# Mutating a minibinder against a *Meloidogyne enterolobii* glucuronosyltransferase

The binder covered a surface of this glucuronosyltransferase made of a strand open to backbone pairing, a neighbouring helix rich in hydrophobic side chains, and a polar rim. It met this surface with two strands, a helix and a loop.

Target sequence: MIEHFSVDPNTKFFISHCGQNSLTEAIYAGVPLICIPNMVDQFLNASLVEHLGIGIYVSLVWRDNENKAHRNPNFEVEFINAVAEMFKEGNRYQQAITELRDKILSNYNNGFTAKNVFLQTIKSVVGV

Starting binder, 63 residues: DSFFALVDFEFPDRDAIRELARLIIRALETPLDDETEREIEREFEKFPEENGVPVRIVFLRRR

Modelled complex:
């Protein structure tokens, strides 16, 4: 079941593991993300957020070929820098996520199912 | 499985953001049980007042 959370209209950005539900809710809210992934699907979603330009990927943990977790020693500096980017006036992440949300909502209103619209809109933006 | 933090003012003090980063690290490294999870959630809720940062931080987790 998809959880719904009411978003304060003054929200500047979300900080999230960027699981599928969090990514979906942030996009519908039009609120950019700082993604700090910890699990397989979250790493994919964080890369997608970065590629779409709707947020910043900040690594705390990465996993090697043996699935062993390693701490990013630079996380604090990278996180501080990400927050600073989110507070810059005219930041491109807010514009990009607003445009993506509007495109998804436009396709939804044309009679497609919600899940299909979301996925197909994302695929069209990334060219697949 | 998701965390949300809401930040809604001018750029906060760099030291306060460093403390937020430390809180995030602790949340990710702490073994998850219901009592520990609620304690961490309360720390996120109190963070703006304790660090003098006039923003609202919401920490959302799934069971």

Every structure and every effect on binding described here came from computation, not from experiment. Each mutant was built from, and compared with, the best design so far, called the template.

## 1. p.Leu6Val + p.Leu20Gly

By the model's reckoning, this mutant was a weaker binder than the template. Binder Leu6 had rested on target Phe14, and binder Leu20 on target Phe79. The mutant could not be placed reliably, so its contacts were unknown. Both mutations removed hydrophobic surface, and glycine may also have loosened the helix.

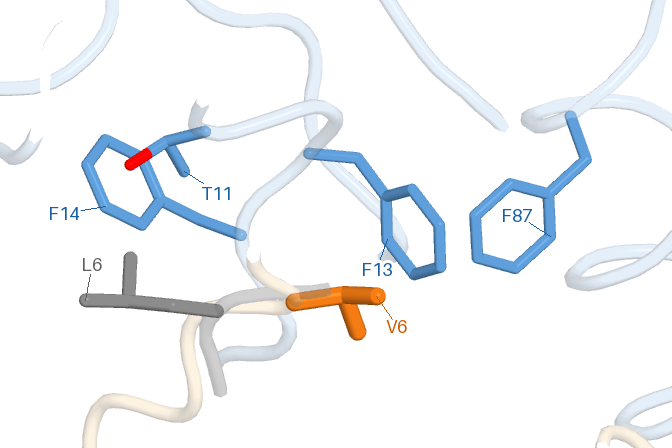
The p.Leu6Val site, with the old side chain gray, the new one orange, and target Thr11, Phe13, Phe14 and Phe87 blue. Dashes in these pictures mark polar contacts in a single prediction; only those that persist from model to model count as bonds in the text.

## 2. p.Phe3Trp + p.Phe11Leu + p.Val58Arg

These mutations left predicted binding about unchanged and were not kept. Binder Trp3 reached target Phe5, Phe14 and Ser16, whereas phenylalanine had only grazed the surface. Binder Leu11 held target Phe87 but lost Ala84, perhaps offsetting that gain. Binder position 58 made no lasting contact either way.

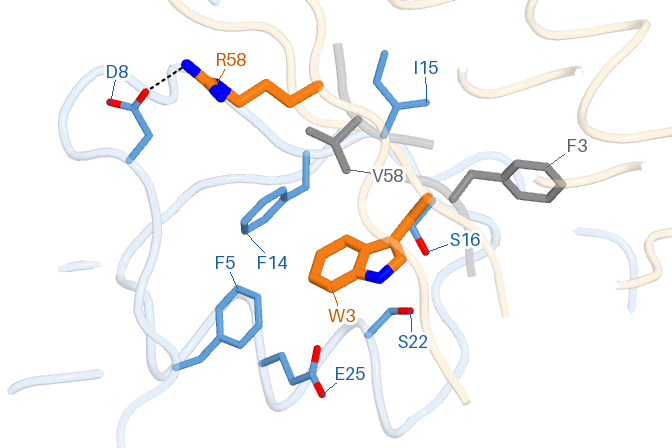
Mutations p.Phe3Trp and p.Val58Arg, with target Phe5, Asp8, Phe14 and Ser16.

## 3. p.Phe4Met + p.Leu20Tyr + p.Ile24Trp

This mutant's computed affinity decreased. In the template, binder Phe4 had paired its backbone with target Ile15, while binder Leu20 and Ile24 lay against target Phe79. No trustworthy complex emerged for the mutant, so crowding by the two larger rings remained a conjecture.

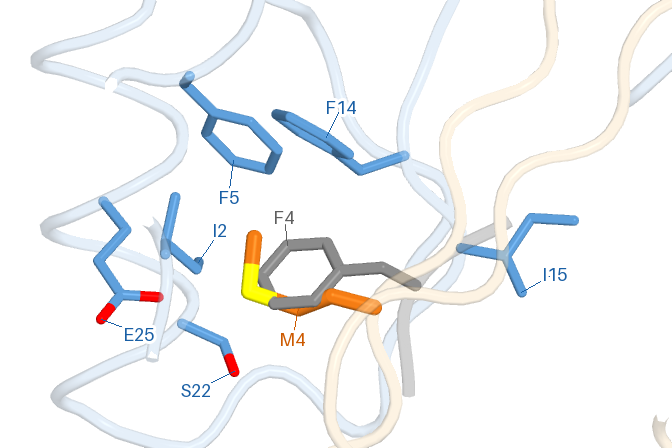
The p.Phe4Met site, with target Phe5, Phe14, Ile15 and Glu25.

## 4. p.Phe3Trp + p.Ala5Ile

In the modelled complex, this pair enhanced affinity, and the mutant became the template. Both old residues had only skimmed the target strand. Binder Trp3 now lay along target Ile15, Ser16 and His17, with a backbone hydrogen bond to Ser16. Binder Ile5 pressed against target Ile15 and paired with its backbone, and binder Val7 paired with target Phe13.

Beta-branched residues favor strands, so isoleucine may have steadied the pairing. Tryptophan had brought no net gain in mutant 2, but neither mutation was tested alone.

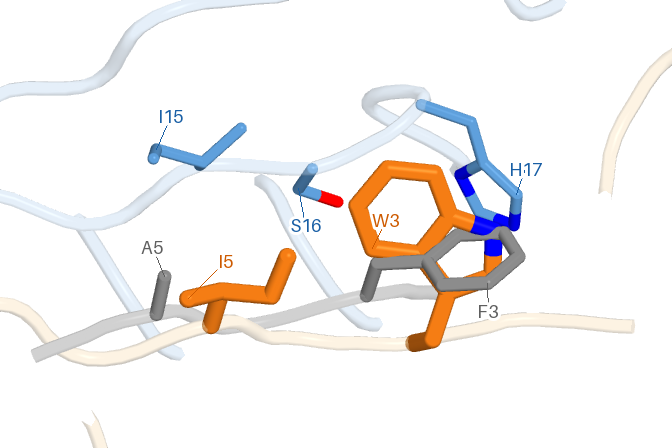
Mutations p.Phe3Trp and p.Ala5Ile beside target Ile15, Ser16 and His17.

## 5. p.Leu6Ala + p.Ala21Ser

Built from the new template, this mutant was predicted to be neither stronger nor weaker, and was set aside. Binder Ala6 kept target Phe14 but lost Thr11, and binder Ser21 kept target Phe79 but lost Phe75. New contacts from the binder's loop to target Ala84 and Phe87 may have compensated.

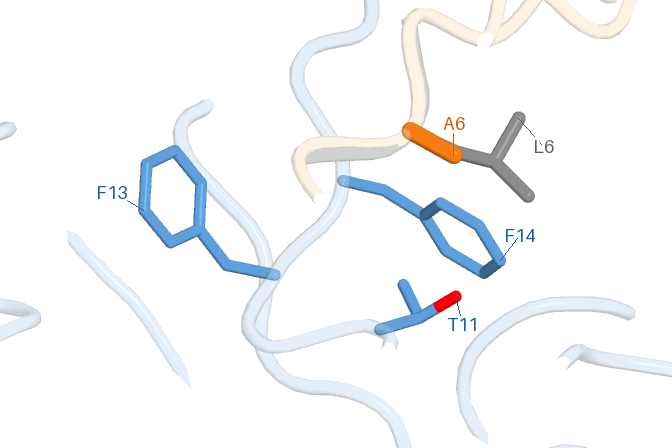
The p.Leu6Ala site, with target Thr11, Phe13 and Phe14.

## 6. p.Leu6Phe + p.Val7Ile + p.Phe9Trp + p.Glu29Tyr

Following these mutations, the binder was expected to hold less tightly. Its strand apparently slipped: binder Phe6 took over Val7's backbone pairing with target Lys12, and binder Ile7 moved to target Asp8, Asn10 and Thr11. Binder Trp9 gained target Phe87, while binder Tyr29 traded a salt bridge with target Arg71 for packing on target Asn38, Leu60 and Val61. Hydrogen bonds to target Ser16 and His17 also disappeared.

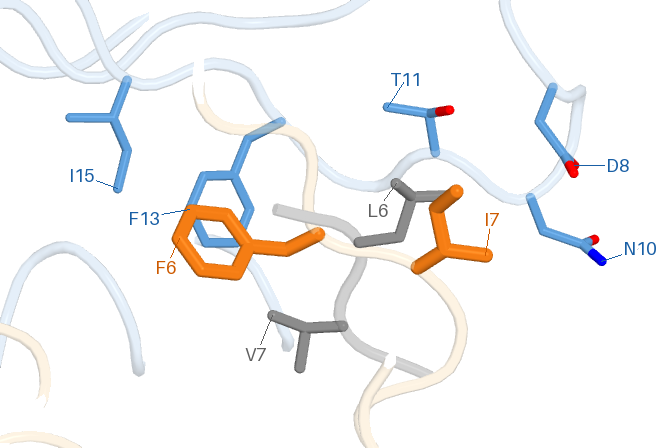
Mutations p.Val7Ile and p.Leu6Phe near target Asp8, Asn10, Thr11, Phe13 and Ile15, with the old binder laid onto the new pose.

## 7. p.Asp1Pro + p.Ser2Glu + p.Leu60Ile

The model judged this mutant a weaker binder than the template. Binder Glu2 formed hydrogen bonds to target Asn21 and Ser22, where serine had made little contact. However, binder Pro1 lost the backbone hydrogen bond to target His17, and binder Ile60 lost target Phe5, which may have outweighed the new bonds.

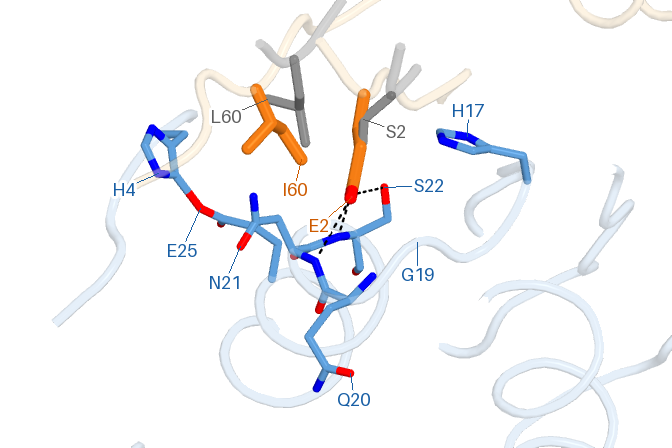
Mutations p.Ser2Glu and p.Leu60Ile, with target His4, His17, Asn21 and Ser22.

## 8. p.Ser2Glu + p.Val58Arg

This pair weakened predicted binding. Binder Glu2 bonded to the backbone of target Gln20, Asn21 and Ser22, and binder Arg58 to that of target Ser6, while hydrogen bonds to target Thr11 were lost. Stripping water from charged groups may have cost more than the new bonds repaid.

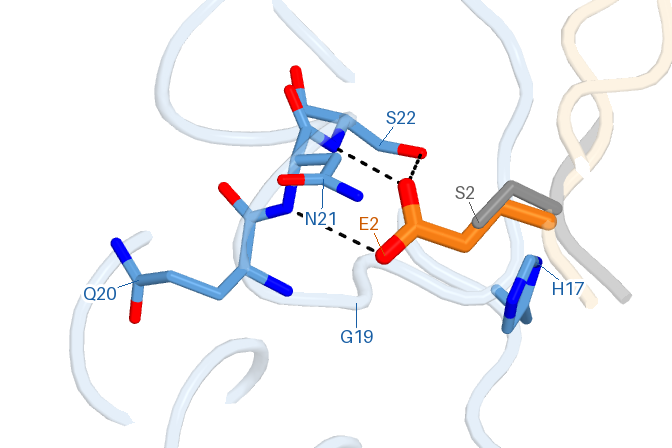
The p.Ser2Glu site, with target Gly19, Gln20, Asn21 and Ser22.

## 9. p.Asp8Ala + p.Phe9Gly + p.Leu28Ile + p.Leu60Phe

Computed affinity increased, and this mutant became the template. Binder Asp8 had sat near the target's own Asp8, so alanine plausibly relieved repulsion, although it gave up a hydrogen bond to target Thr11. Binder Gly9 made only faint contact, binder Ile28 retained just target Leu60, and binder Phe60 had no steady partner. Elsewhere, binder Phe11 gained target Phe87 and binder Ile24 regained target Ile15. No single mutation could be credited.

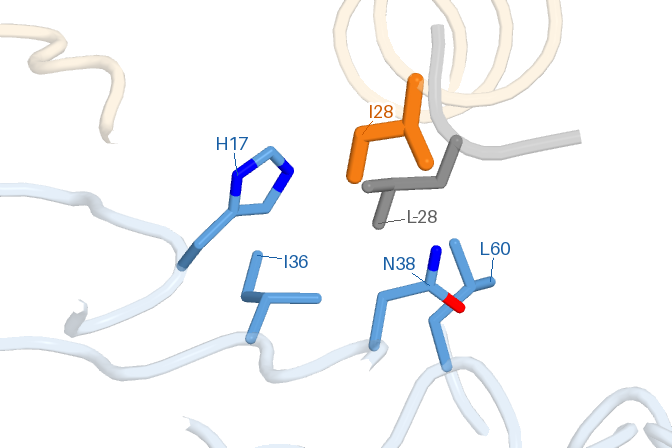
The p.Leu28Ile site, with target His17, Ile36, Asn38 and Leu60.

## 10. p.Leu6Phe + p.Leu20Ile + p.Ile28Leu

In the modelled complex, these changes reduced affinity. Binder Phe6 exchanged target Thr11 for Phe5, binder Ile20 stayed on target Phe79, and binder Leu28 added target His17 and Ile36. Binder Ser2 lost a hydrogen bond to target Gly19, but the contacts offered no clear explanation.

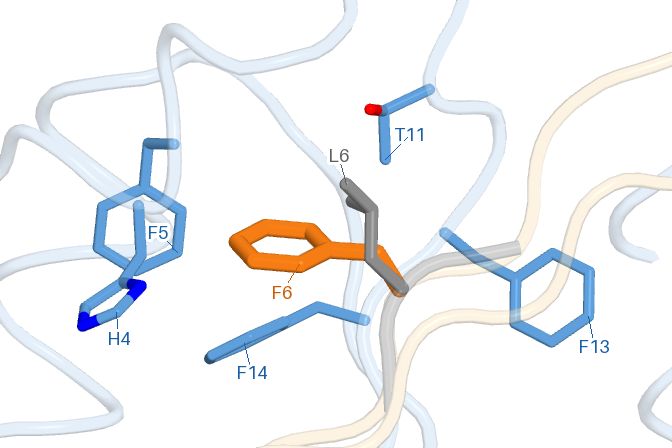
The p.Leu6Phe site, with target Phe5, Thr11 and Phe14.

## 11. p.Ser2Gln + p.Phe11Ile + p.Arg18Lys

Made from the same template, this mutant was neither stronger nor weaker in the prediction, and was not kept. Binder Gln2 still bonded to target Ser22, binder Ile11 kept target Ala84 and Phe87 while losing Val83, and binder Lys18 kept target Ile80 and added Glu76. Each mutation broadly preserved its position's chemistry.

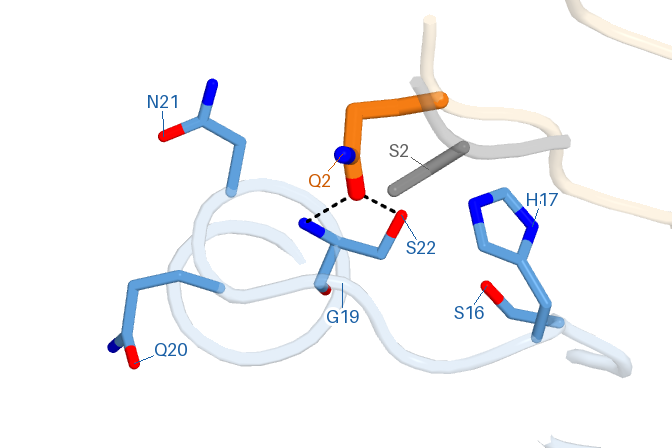
The p.Ser2Gln site, with target Gly19, Asn21 and Ser22.

## 12. p.Glu10Ile + p.Phe11Thr + p.Ala21Leu + p.Glu29Arg

After these mutations, the binder was expected to hold far less tightly. Binder Arg29 replaced a salt bridge to target Arg71 with a like-charge encounter, and binder Thr11 lost target Val83 and Ala84. Both were plausible penalties. Binder Leu21 spread from target Phe79 onto Glu76 and Ile80, perhaps displacing binder Arg14 and Ile17, which lost packing there. Binder position 10 remained peripheral.

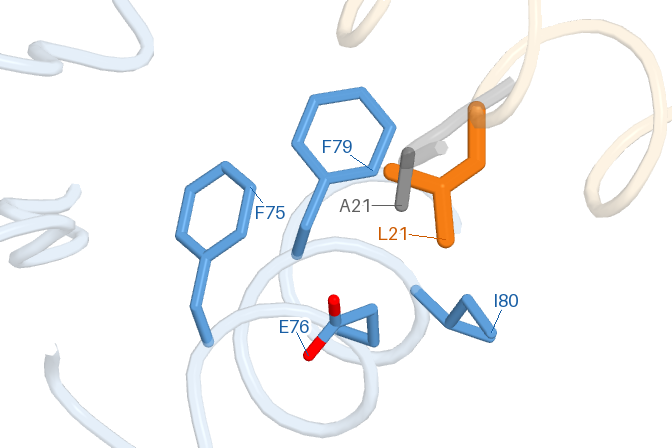
The p.Ala21Leu site, with target Phe75, Glu76, Phe79 and Ile80.

## 13. p.Leu6Ala + p.Ala21Ser + p.Val55Ile

By the model's reckoning, this mutant was a stronger binder, and it became the template. Binder Ala6 kept target Phe14 but lost Thr11, binder Ser21 stayed on target Phe79, and binder Ile55 newly brushed target Phe87. Binder Arg18 gained a salt bridge with target Glu76. The first two mutations had been neutral together in mutant 5, so the gain may have depended on Ile55 or on the changed template.

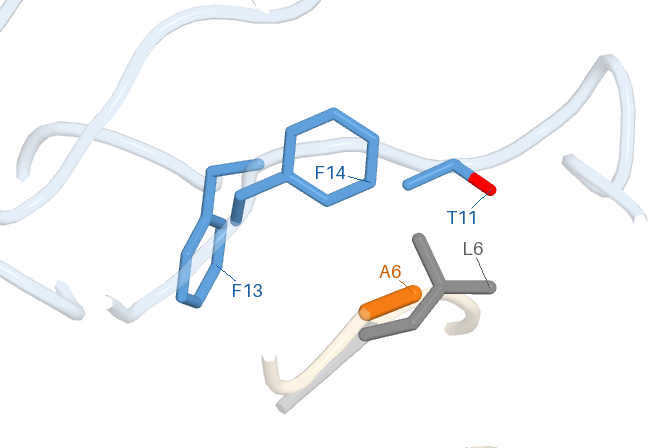
Mutation p.Leu6Ala beside target Thr11, Phe13 and Phe14.

## 14. p.Phe11Leu + p.Glu29Phe

This pair left predicted binding about unchanged and was not adopted. Binder Leu11 kept target Phe87 but lost Val83 and Ala84. Binder Phe29 gave up the salt bridge with target Arg71 and settled on target Leu60 and Phe75, where hydrophobic packing may have balanced the losses.

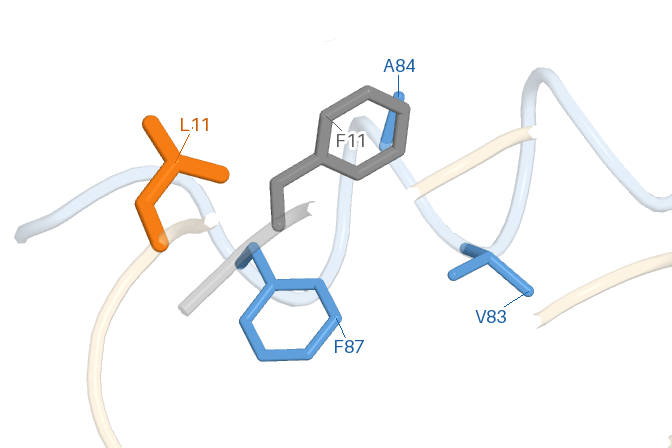
The p.Phe11Leu site, with target Val83, Ala84 and Phe87.

## 15. p.Ala6Phe + p.Phe11Ile + p.Ile17Val + p.Ile25Met

This mutant's computed affinity decreased. Binder Phe6 added target Phe5, Val7 and Thr11, binder Ile11 lost target Val83, and binder Val17 and Met25 kept their predecessors' partners. The contacts did not explain the decline, though phenylalanine at binder position 6 had also accompanied those of mutants 6 and 10.

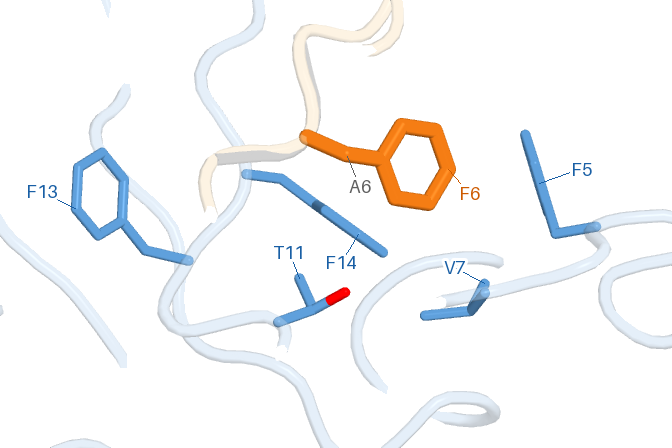
The p.Ala6Phe site, with target Phe5, Val7, Thr11 and Phe14.

## 16. p.Ala6Leu + p.Ala8Val + p.Glu29Tyr + p.Arg62Thr

In the modelled complex, this combination greatly reduced affinity. Binder Arg62 had formed salt bridges with target Glu3 and Glu25 and lain against target Phe5; the short, neutral threonine did neither. Binder Tyr29 touched target Leu60 but lost the bridge to target Arg71. These losses probably outweighed the packing that binder Leu6 and Val8 added around target Thr11.

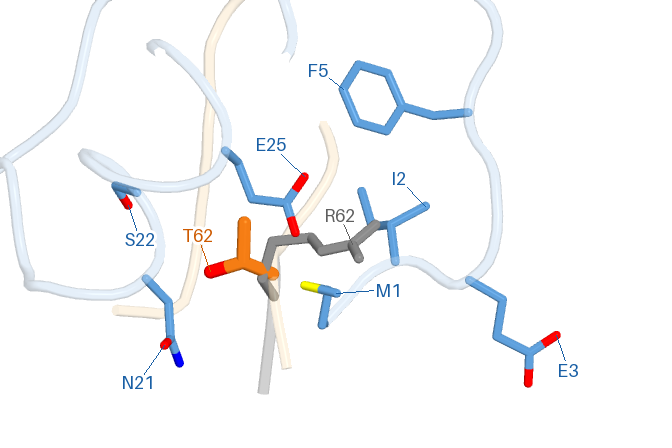
The p.Arg62Thr site, with target Glu3, Phe5 and Glu25.

## 17. p.Asp1Gln + p.Phe4Val

Built from the template, this mutant was predicted to bind about equally well, and was not kept. Binder Gln1 lost the backbone hydrogen bond to target His17. Binder Val4 kept target Phe14 and Ser22 but lost Ser16 and Glu25. The contacts did not show why these losses cost so little.

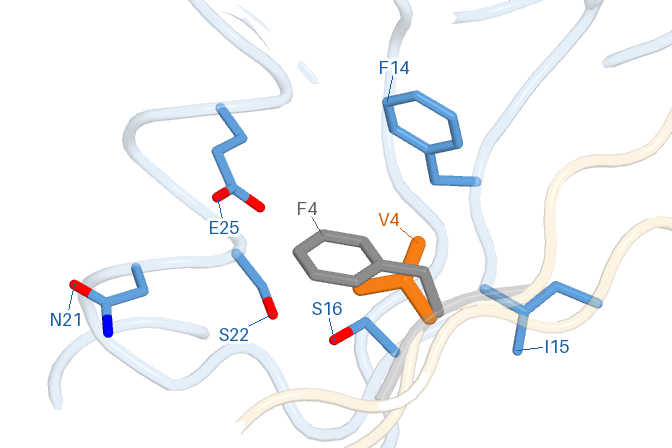
The p.Phe4Val site, with target Phe14, Ser16, Ser22 and Glu25.

## What the predictions favored

The best design was mutant 13, which also carried the mutations of mutants 4 and 9. It was predicted to bind far better than the start, with a confidently modelled interface.

Final binder: DSWFIAVAGEFPDRDAIRELSRLIIRAIETPLDDETEREIEREFEKFPEENGVPIRIVFFRRR

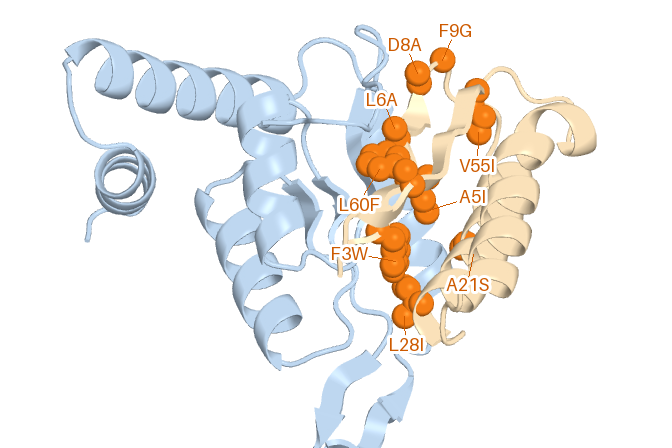
The final complex, with the target pale blue, the binder pale orange, and side chains that differ from the start as orange spheres.

The predictions favored a binder strand paired through Ile5 and Val7 with the backbone of target Lys12, Phe13 and Ile15, and binder Trp3 over target Ser16 and His17. Alanine suited binder positions 6 and 8, the latter avoiding an acid near target Asp8. Every mutant with binder Phe6 or Glu2 fared worse despite new contacts, although neither was tested alone.

Against the target helix, they favored hydrophobic residues at binder positions 11, 17, 20, 24 and 25, with a small alanine or serine at 21. Binder Phe11 covered its patch most fully, though leucine and isoleucine were tolerated in some combinations. Mutants with glycine at binder position 20, or large rings at 20 and 24, could not be placed reliably.

At the rim, they favored complementary charges: binder Arg18 and Arg22 against target Glu76, binder Arg62 against target Glu3 and Glu25, and binder Glu29 against target Arg71, though phenylalanine was tolerated there in one pair. They argued against reversing the charge at binder position 29 or removing it at 62, since each accompanied a large predicted loss.